Student: The target is a DNA-binding response regulator from an unclassified Pseudomonas.

Target sequence: MQEREHTRKRPGRTTPREFEVLKLVLLGYSNKDIAQQLGISDYTARDHVSALLKKNQVKNRAQLIALHVSGSRKKKLEHPYI

Starting minibinder: MNPDDDDRDDMIQLVRIVKEMIRKGEGREEAEKLARTLKIWAERNDDEYVAEKVKKLERLLAQ

Predicted starting complex, target first:
């Protein structure tokens, strides 16, 4: 008798909608601006930002933005595409 | 309509991060990118406090 394992949800993976939200955050958009750009509610935009904070283990938007600049540094920020 | 106040507190934190980067001489290109993000946010939200902070950052970075 084989016990069937349920596929677990993998935390930490950025969804396509969350990625769209992240791009706007990095461009300096507020939750309100994000909502307007994506045609979603302010509440939904805030929820996406909150999910990004959790997945990146940072406390706030500032740390999220700084993390992505730092992450680019780790990937040899000074190396242009060839 | 104005965004939530949590956005402003986050941007003030980002100002502090950029000031520290400039002080240490670490990641000038990154500091410029972050200052640009702050500038856009301040302009979109008509936030004079953050806008003044950005002007100071830009002066430091222009040296």
């Amino acid at each position: 008798m084989q016990e069937r394992e349920h596929t677990r949800k993998r935390p930490g993976r950025t969804t396509p909608r969350e990625f769209e939200v992240l791009k706007l955050v990095l461009l300096g958009y507020s939750n309100k601006d994000i909502a307007q750009q994506l045609g979603i509610s302010d509440y939904t935009a805030r929820d996406h930002v909150s999910a990004l904070l959790k997945k990146n283990q940072v406390k706030n938007r500032a740390q999220l933005i700084a993390l992505h600049v730092s992450g680019s540094r780790k990937k040899k920020l000074e190396h242009p595409y060839i | 309509m104005n965004p939530d106040d949590d956005d402003r507190d986050d941007m003030i934190q980002l100002v502090r991060i950029v000031k520290e980067m400039i002080r240490k001489g670490e990641g000038r290109e990154e500091a410029e990118k972050l200052a640009r993000t702050l500038k856009i946010w301040a302009e979109r939200n008509d936030d004079e406090y953050v806008a003044e902070k950005v002007k100071k950052l830009e002066r430091l970075l222009a040296q």

None of these binders has been made or tested, so all structures and effects on binding are predictions.

What happens when binder Asp7 goes to Glu?

Tutor: Asp7, in helix 1, forms a salt bridge with target Arg61 and a hydrogen bond to the backbone of target Asn31. The mutant is a far better predicted binder and becomes the current lead. Glu7 keeps both interactions, adds a hydrogen bond to Asn31, and nestles against target Ser30, Asn31 and Arg61. Binder Asp10 also gains contact with target Asn60, and binder Ile40 with target Gly28. The extra methylene probably lets the carboxylate settle more comfortably among its partners.

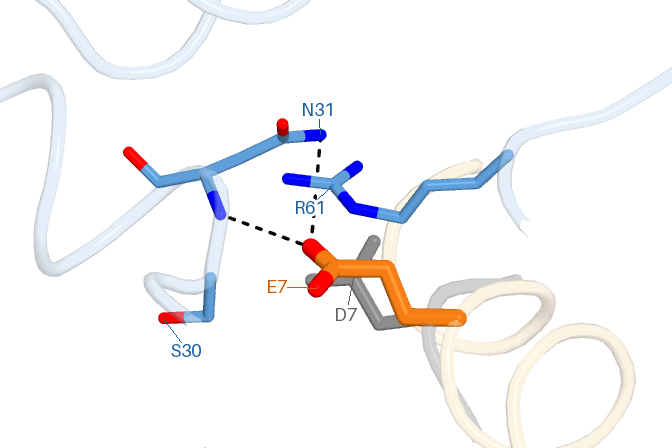
Binder Asp7 to Glu, with the old side chain gray, the new one orange, and target Ser30, Asn31 and Arg61 blue. The close-ups each come from a single predicted structure, whose polar contacts are dashed; the discussion ignores those that don't recur across predictions.

Student: What about binder Ile40 to Arg?

Tutor: Ile40, in helix 2, rests on target Leu27 and Gly28. This mutant is a poorer predicted binder than the current lead. Arginine only grazes those residues, which suggests that a compact hydrophobic group covers the patch better than a long, charged one.

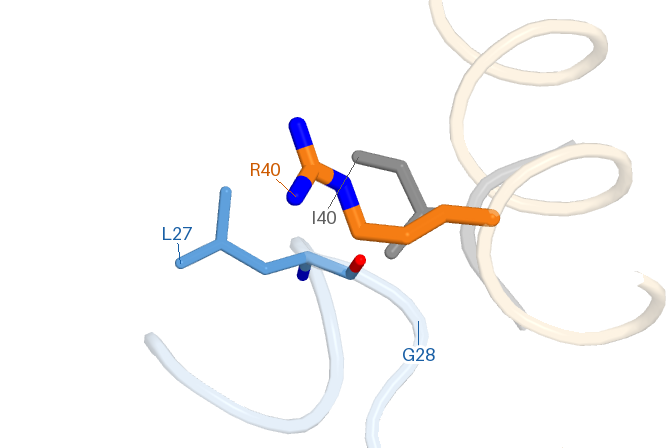
Binder Ile40 to Arg, beside target Leu27 and Gly28.

Student: Suppose the binder takes Glu7 to Lys, Glu29 to Leu and Asn45 to Gln.

Tutor: Glu7 holds target Ser30, Asn31 and Arg61. In helix 2, Glu29 has no lasting contact and Asn45 just brushes target Ser30. The result is a poorer predicted binder. The binder shifts, with Lys7 still touching Ser30 but pairing with target Asp33, while Leu29 and Gln45 make no stable contact. Binder Asp10 trades its hydrogen bond to the backbone of target Arg61 for a salt bridge, and binder Met11 loses that arginine. Charge reversal is the likely cause, though it is not isolated.

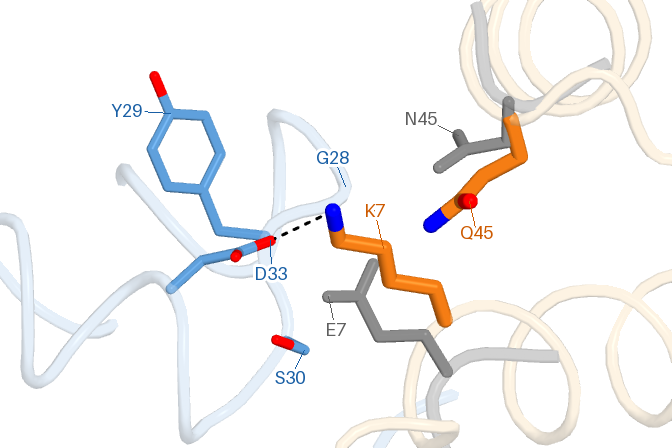
Binder Glu7 to Lys and Asn45 to Gln near target Ser30 and Asp33, with the old binder overlaid on the new pose.

Student: How do Glu7 to Met, Ile17 to Val and Glu30 to Asp fare together?

Tutor: Binder Glu7 pairs with target Arg61, Ile17 in helix 1 touches target Ala66, and Glu30 in helix 2 touches target Val69. This is a far poorer predicted binder, with no reliable placement on the target. Methionine cannot form the salt bridge, and the other two side chains get shorter, so any of the three may contribute.

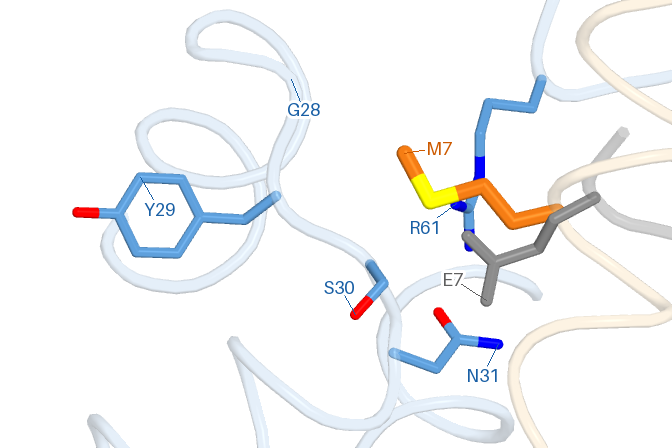
Binder Glu7 to Met, with target Ser30, Asn31 and Arg61.

Student: And binder Trp41 to Phe?

Tutor: Trp41, in helix 2, lies across target Gly28 and Ser30. The mutation gives a poorer predicted binder. Phenylalanine keeps Gly28 but loses Ser30, so the broader indole ring probably covers this target loop more fully.

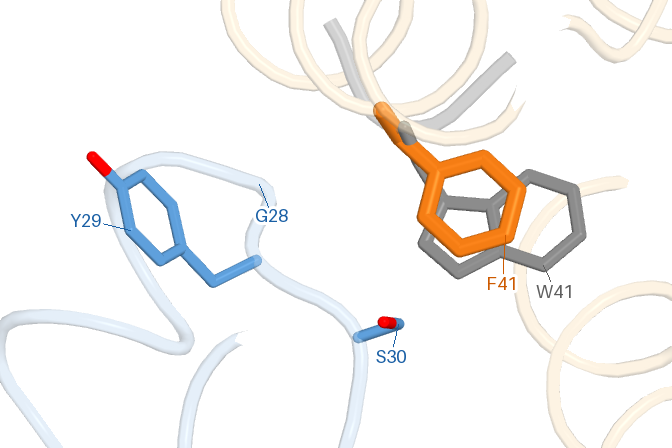
Binder Trp41 to Phe, beside target Gly28, Tyr29 and Ser30.

Student: What does binder Asp5 to Pro do?

Tutor: Asp5 sits near the start of helix 1, without a steady partner on the target. The mutant is about as good a predicted binder as the current lead, which stays. Proline finds no partner either, and is probably tolerated because a helix's first turn does not need its backbone NH for hydrogen bonding.

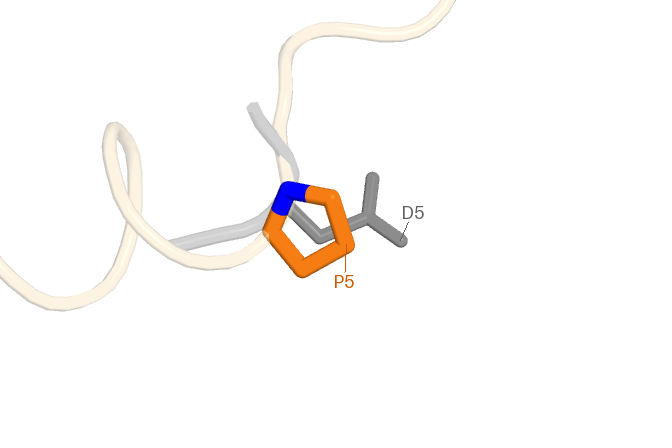
Binder Asp5 to Pro, with no target residue near enough to show.

Student: What about binder Leu34 to Glu?

Tutor: Leu34, in helix 2, sits against target Ile65 and Val69. This single mutation makes a far poorer predicted binder, and no dependable complex emerges. Burying a carboxylate against those hydrophobic side chains would probably strip away its water with little in return.

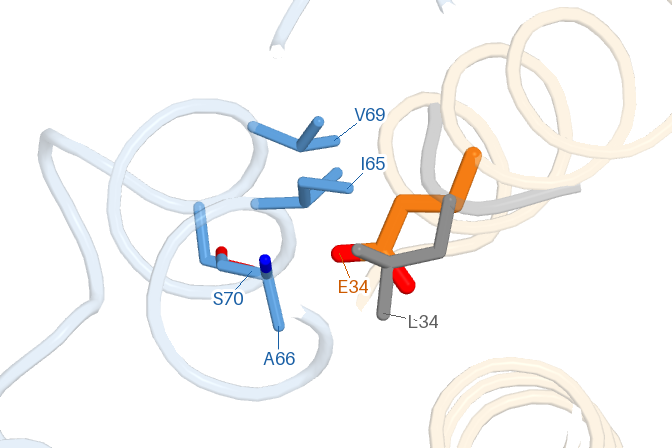
Binder Leu34 to Glu, with target Ile65, Ala66, Val69 and Ser70.

Student: And Leu34 to Phe, along with Glu29 to Asp and Ile40 to Ser?

Tutor: On the binder, Leu34 meets target Ile65 and Val69, Ile40 covers target Leu27 and Gly28, and Glu29 has no regular partner. The combination is a far poorer predicted binder. Phe34 keeps its contacts and adds target Ala66, Ser40 hydrogen-bonds to the Leu27 backbone, and Asp29 stays free. However, binder Trp41 loses target Ser30, and binder Arg44 loses its packing against target Asp33. The bulky ring or the small serine may unsettle helix 2, so new contacts need not mean improvement.

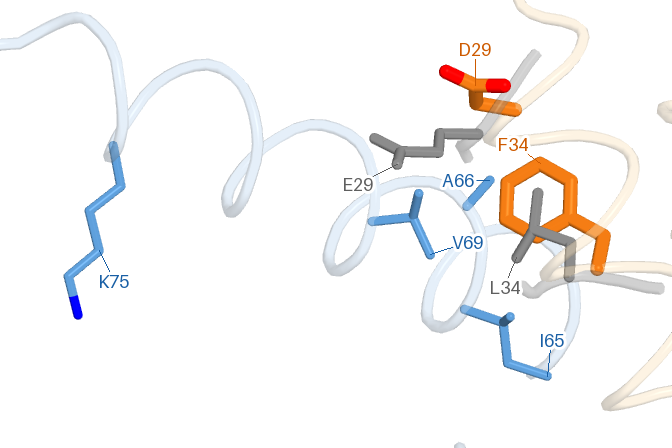
Binder Leu34 to Phe and Glu29 to Asp, with target Ile65, Ala66, Val69 and Lys75.

Student: What comes of Ile17 to Tyr, Leu34 to Ile and Thr37 to Ile?

Tutor: Binder Ile17 touches target Ala66, and Leu34 touches target Ile65 and Val69. Thr37, in helix 2, contacts Ile65 and hydrogen-bonds to the backbone of target Leu26. The mutant is a better predicted binder, so these mutations join Glu7 in the current lead. Tyr17 stays on Ala66, Ile34 keeps only Val69, and Ile37 gives up the hydrogen bond to lean on Leu26 and Ile65. Filling that hydrophobic patch plausibly helps, but no single mutation can take the credit.

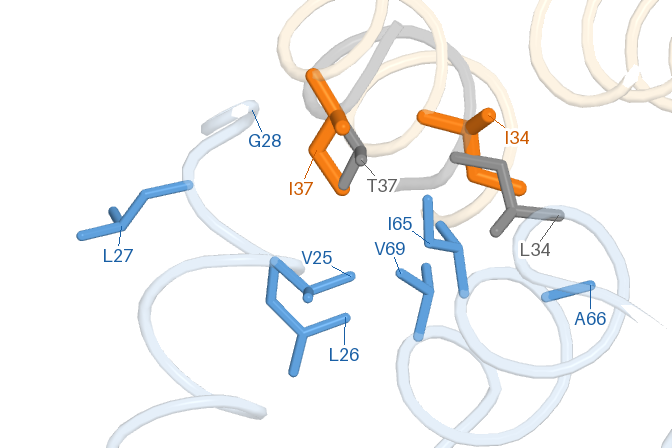
Binder Thr37 to Ile and Leu34 to Ile, with target Leu26, Ile65 and Val69.

Student: How about Glu26 to Gly, Leu38 to Ala and Trp41 to Phe?

Tutor: Binder Glu26, in a loop, and Leu38, in helix 2, have no persistent target contact, while Trp41 covers target Gly28 and Ser30. Against the current lead, this is a poorer predicted binder. Gly26 and Ala38 remain off the target, and Phe41 keeps both partners this time. Yet binder Met11, Gln13 and Tyr17 lose their packing on target Arg61, Ala62 and Ala66, respectively. Phe41 is already unfavorable alone in the earlier lead, and the smaller Ala38 might alter how the helices sit together.

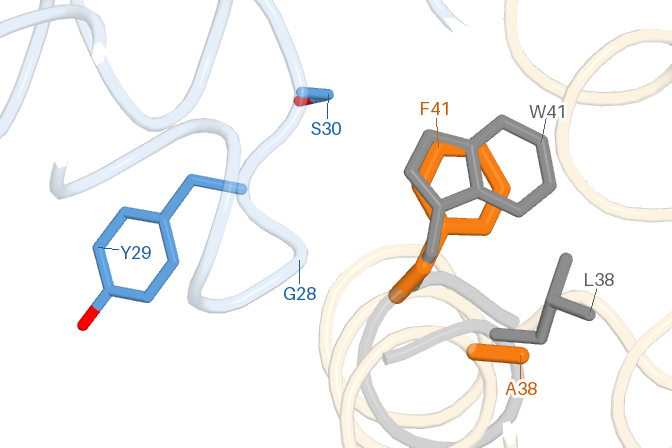
Binder Trp41 to Phe and Leu38 to Ala, with target Gly28, Tyr29 and Ser30.

Student: What about Glu30 to Gly, Ile34 to Val and Asn45 to His?

Tutor: Binder Glu30 and Ile34 both touch target Val69, and Asn45 skims target Ser30. A far poorer predicted binder results, with no trustworthy bound arrangement. Trimming two neighbors of Val69 may leave it poorly covered, and glycine may also weaken helix 2.

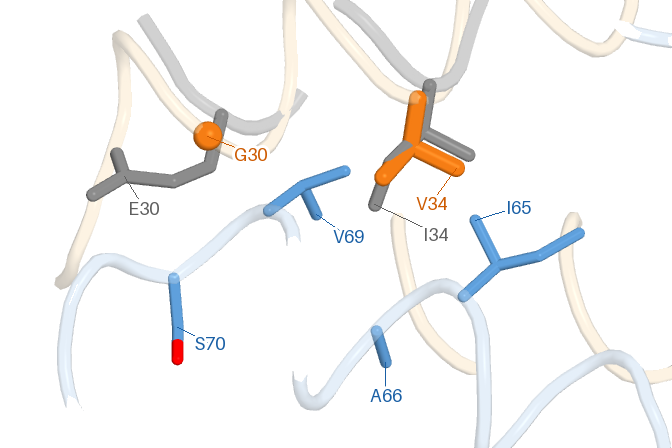
Binder Ile34 to Val and Glu30 to Gly, with target Ile65, Ala66, Val69 and Ser70.

Student: And Pro3 to Ala, Trp41 to Asn and Asn45 to Thr?

Tutor: Binder Pro3, in helix 1, grazes target Arg46, Trp41 spans target Gly28 and Ser30, and Asn45 brushes that serine. This mutant is a far poorer predicted binder. Asn41 touches Gly28 and hydrogen-bonds to its backbone but loses Ser30. Ala3 has no lasting contact, and Thr45 remains marginal. Losing the aromatic surface is the likeliest cost, apparently more than a hydrogen bond repays.

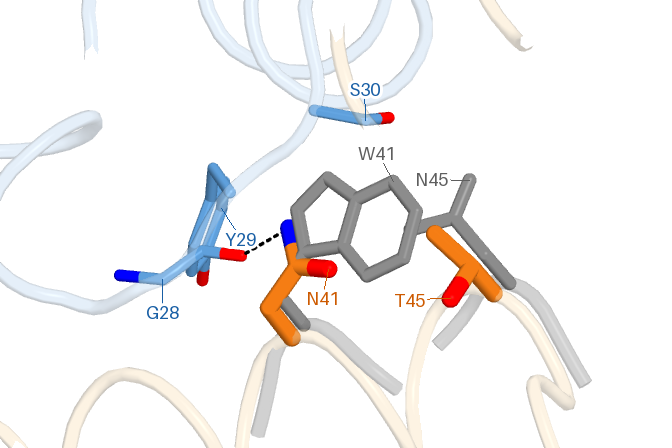
Binder Trp41 to Asn and Asn45 to Thr, beside target Gly28, Tyr29 and Ser30.

Student: What happens with Glu7 to Leu, Gln13 to Met and Tyr17 to Asn?

Tutor: All lie in binder helix 1. Glu7 engages target Ser30, Asn31 and Arg61, Gln13 hydrogen-bonds to target Asn60 and touches target Ala62, and Tyr17 rests on target Ala66. Together the mutations give a far poorer predicted binder, whose position on the target is uncertain. Leucine and methionine cannot replace the polar interactions, which probably matters, though the effects cannot be separated.

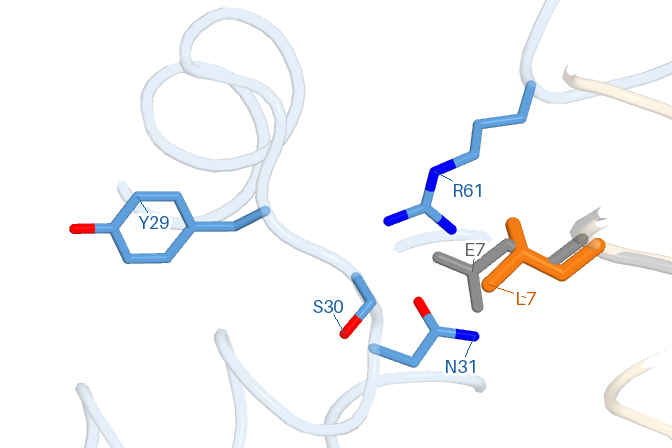
Binder Glu7 to Leu near target Ser30, Asn31 and Arg61, with the mutant overlaid on the earlier design's pose.

Student: What does binder Lys55 to Arg do?

Tutor: Lys55, in helix 3, makes no sustained contact with the target. The mutant is neither a better nor a poorer predicted binder to any clear degree, and the current lead stands. Arginine keeps the charge and also stays off the target, which likely explains this.

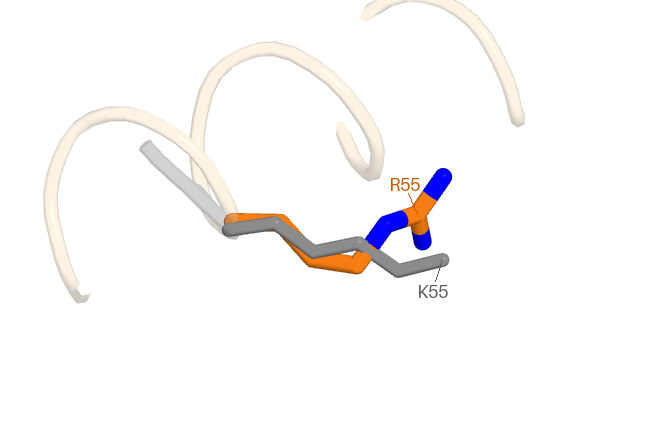
Binder Lys55 to Arg, with no target residue close enough to draw.

Student: And binder Glu30 to Asp on its own?

Tutor: Glu30 lies against target Val69. This is a comparable predicted binder, so the current lead keeps Glu30. Asp30 touches target Val69 and Ser70, while binder Gln13 loses target Ala62. Either acid seems to fit, suggesting that the earlier mutant containing Asp30 suffers mainly from Met7 or Val17, although its background differs.

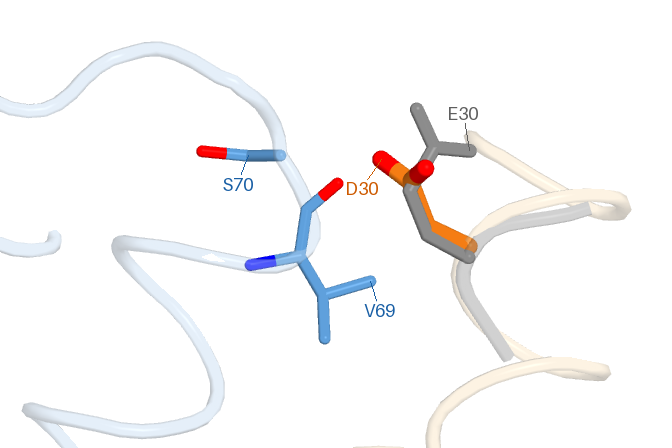
Binder Glu30 to Asp, beside target Val69 and Ser70.

Student: How do Pro3 to Ala, Gln13 to Glu and Ile34 to Lys fare?

Tutor: Binder Pro3 lightly meets target Arg46, Gln13 contacts target Asn60 and Ala62, and Ile34 sits on target Val69. The mutant is a poorer predicted binder. Ala3 and Glu13 preserve their contacts, and Lys34 reaches target Ala66 as well as Val69, but binder Glu30 loses Val69. The contacts explain little here. Lysine's hydrocarbon stem may pack acceptably while its charge suits the patch badly.

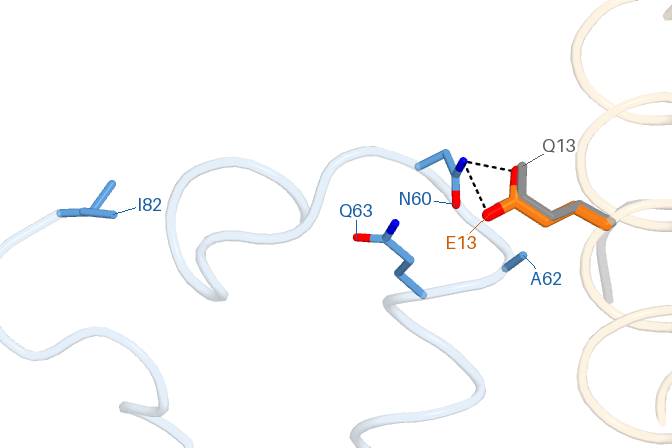
Binder Gln13 to Glu, with target Asn60, Ala62 and Gln63.

Student: What about Pro3 to Tyr, Glu7 to Asp and Gln13 to Ile?

Tutor: Binder Pro3 skims target Arg46, Glu7 holds target Ser30, Asn31 and Arg61, and Gln13 meets target Asn60 and Ala62. This gives a far poorer predicted binder. Asp7 retains only the Arg61 salt bridge, Ile13 keeps Ala62 without the Asn60 hydrogen bond, and Tyr3 finds no stable partner. Given the first mutant, the shorter acid probably accounts for much of the loss.

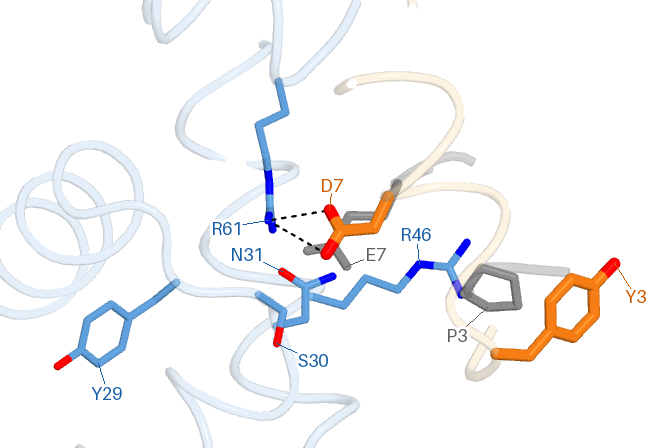
Binder Glu7 to Asp and Pro3 to Tyr, with target Ser30, Asn31, Arg46 and Arg61.

Student: And Glu7 to Val, Asp10 to Phe and Arg44 to Lys?

Tutor: Binder Glu7 pairs with target Arg61. Asp10, in helix 1, touches target Asn60 and Arg61 and hydrogen-bonds to the latter's backbone. Arg44, in helix 2, lies on target Tyr29 and forms a salt bridge with target Asp33. The mutant is a far poorer predicted binder and cannot be placed with confidence. Removing both acids around Arg61 is the likely reason, with the lysine's share unknown.

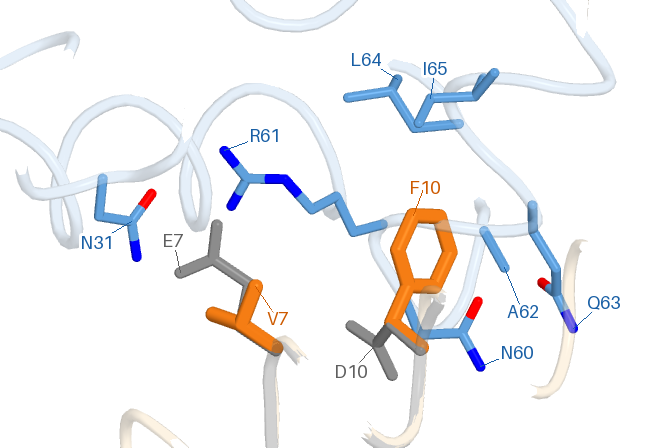
Binder Asp10 to Phe and Glu7 to Val near target Asn31, Asn60 and Arg61, with the mutant overlaid on the earlier design's pose.

Student: Which design comes out best overall?

Tutor: The current lead, carrying Asp7 to Glu, Ile17 to Tyr, Leu34 to Ile and Thr37 to Ile. It is a far better predicted binder than the start, with a confidently modelled interface.

Its sequence: MNPDDDERDDMIQLVRYVKEMIRKGEGREEAEKIARILKIWAERNDDEYVAEKVKKLERLLAQ

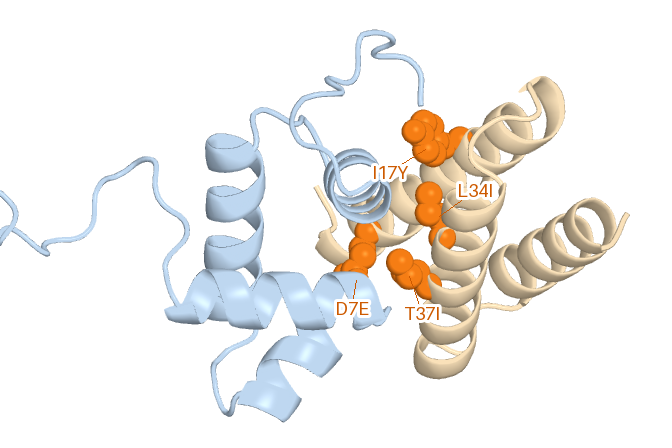
The whole final complex, with the target pale blue, the binder pale orange, and side chains that differ from the start as orange spheres.

Student: So what does this target want from a binder?

Tutor: On binder helix 1, the predictions favor glutamate at position 7, an acid long enough to pack against target Ser30 and Asn31 while pairing with target Arg61. Binder Asp10, Met11, Gln13, Leu14 and Tyr17 line the target from Asn60 to Ala66, though their individual worth is not established.

On helix 2, they favor hydrophobic side chains: leucine or isoleucine at 34 against target Val69, isoleucine at 40 over target Leu27 and Gly28, and tryptophan at 41 across target Gly28 and Ser30. Binder Ile37, against target Leu26 and Ile65, is favored as part of a combination. Binder Arg44 supplies a salt bridge to target Asp33, and position 30 accepts either acid.

The predictions argue against shortening, removing or reversing the acid at binder position 7, placing charges at 34 or 40, and shrinking the ring at 41.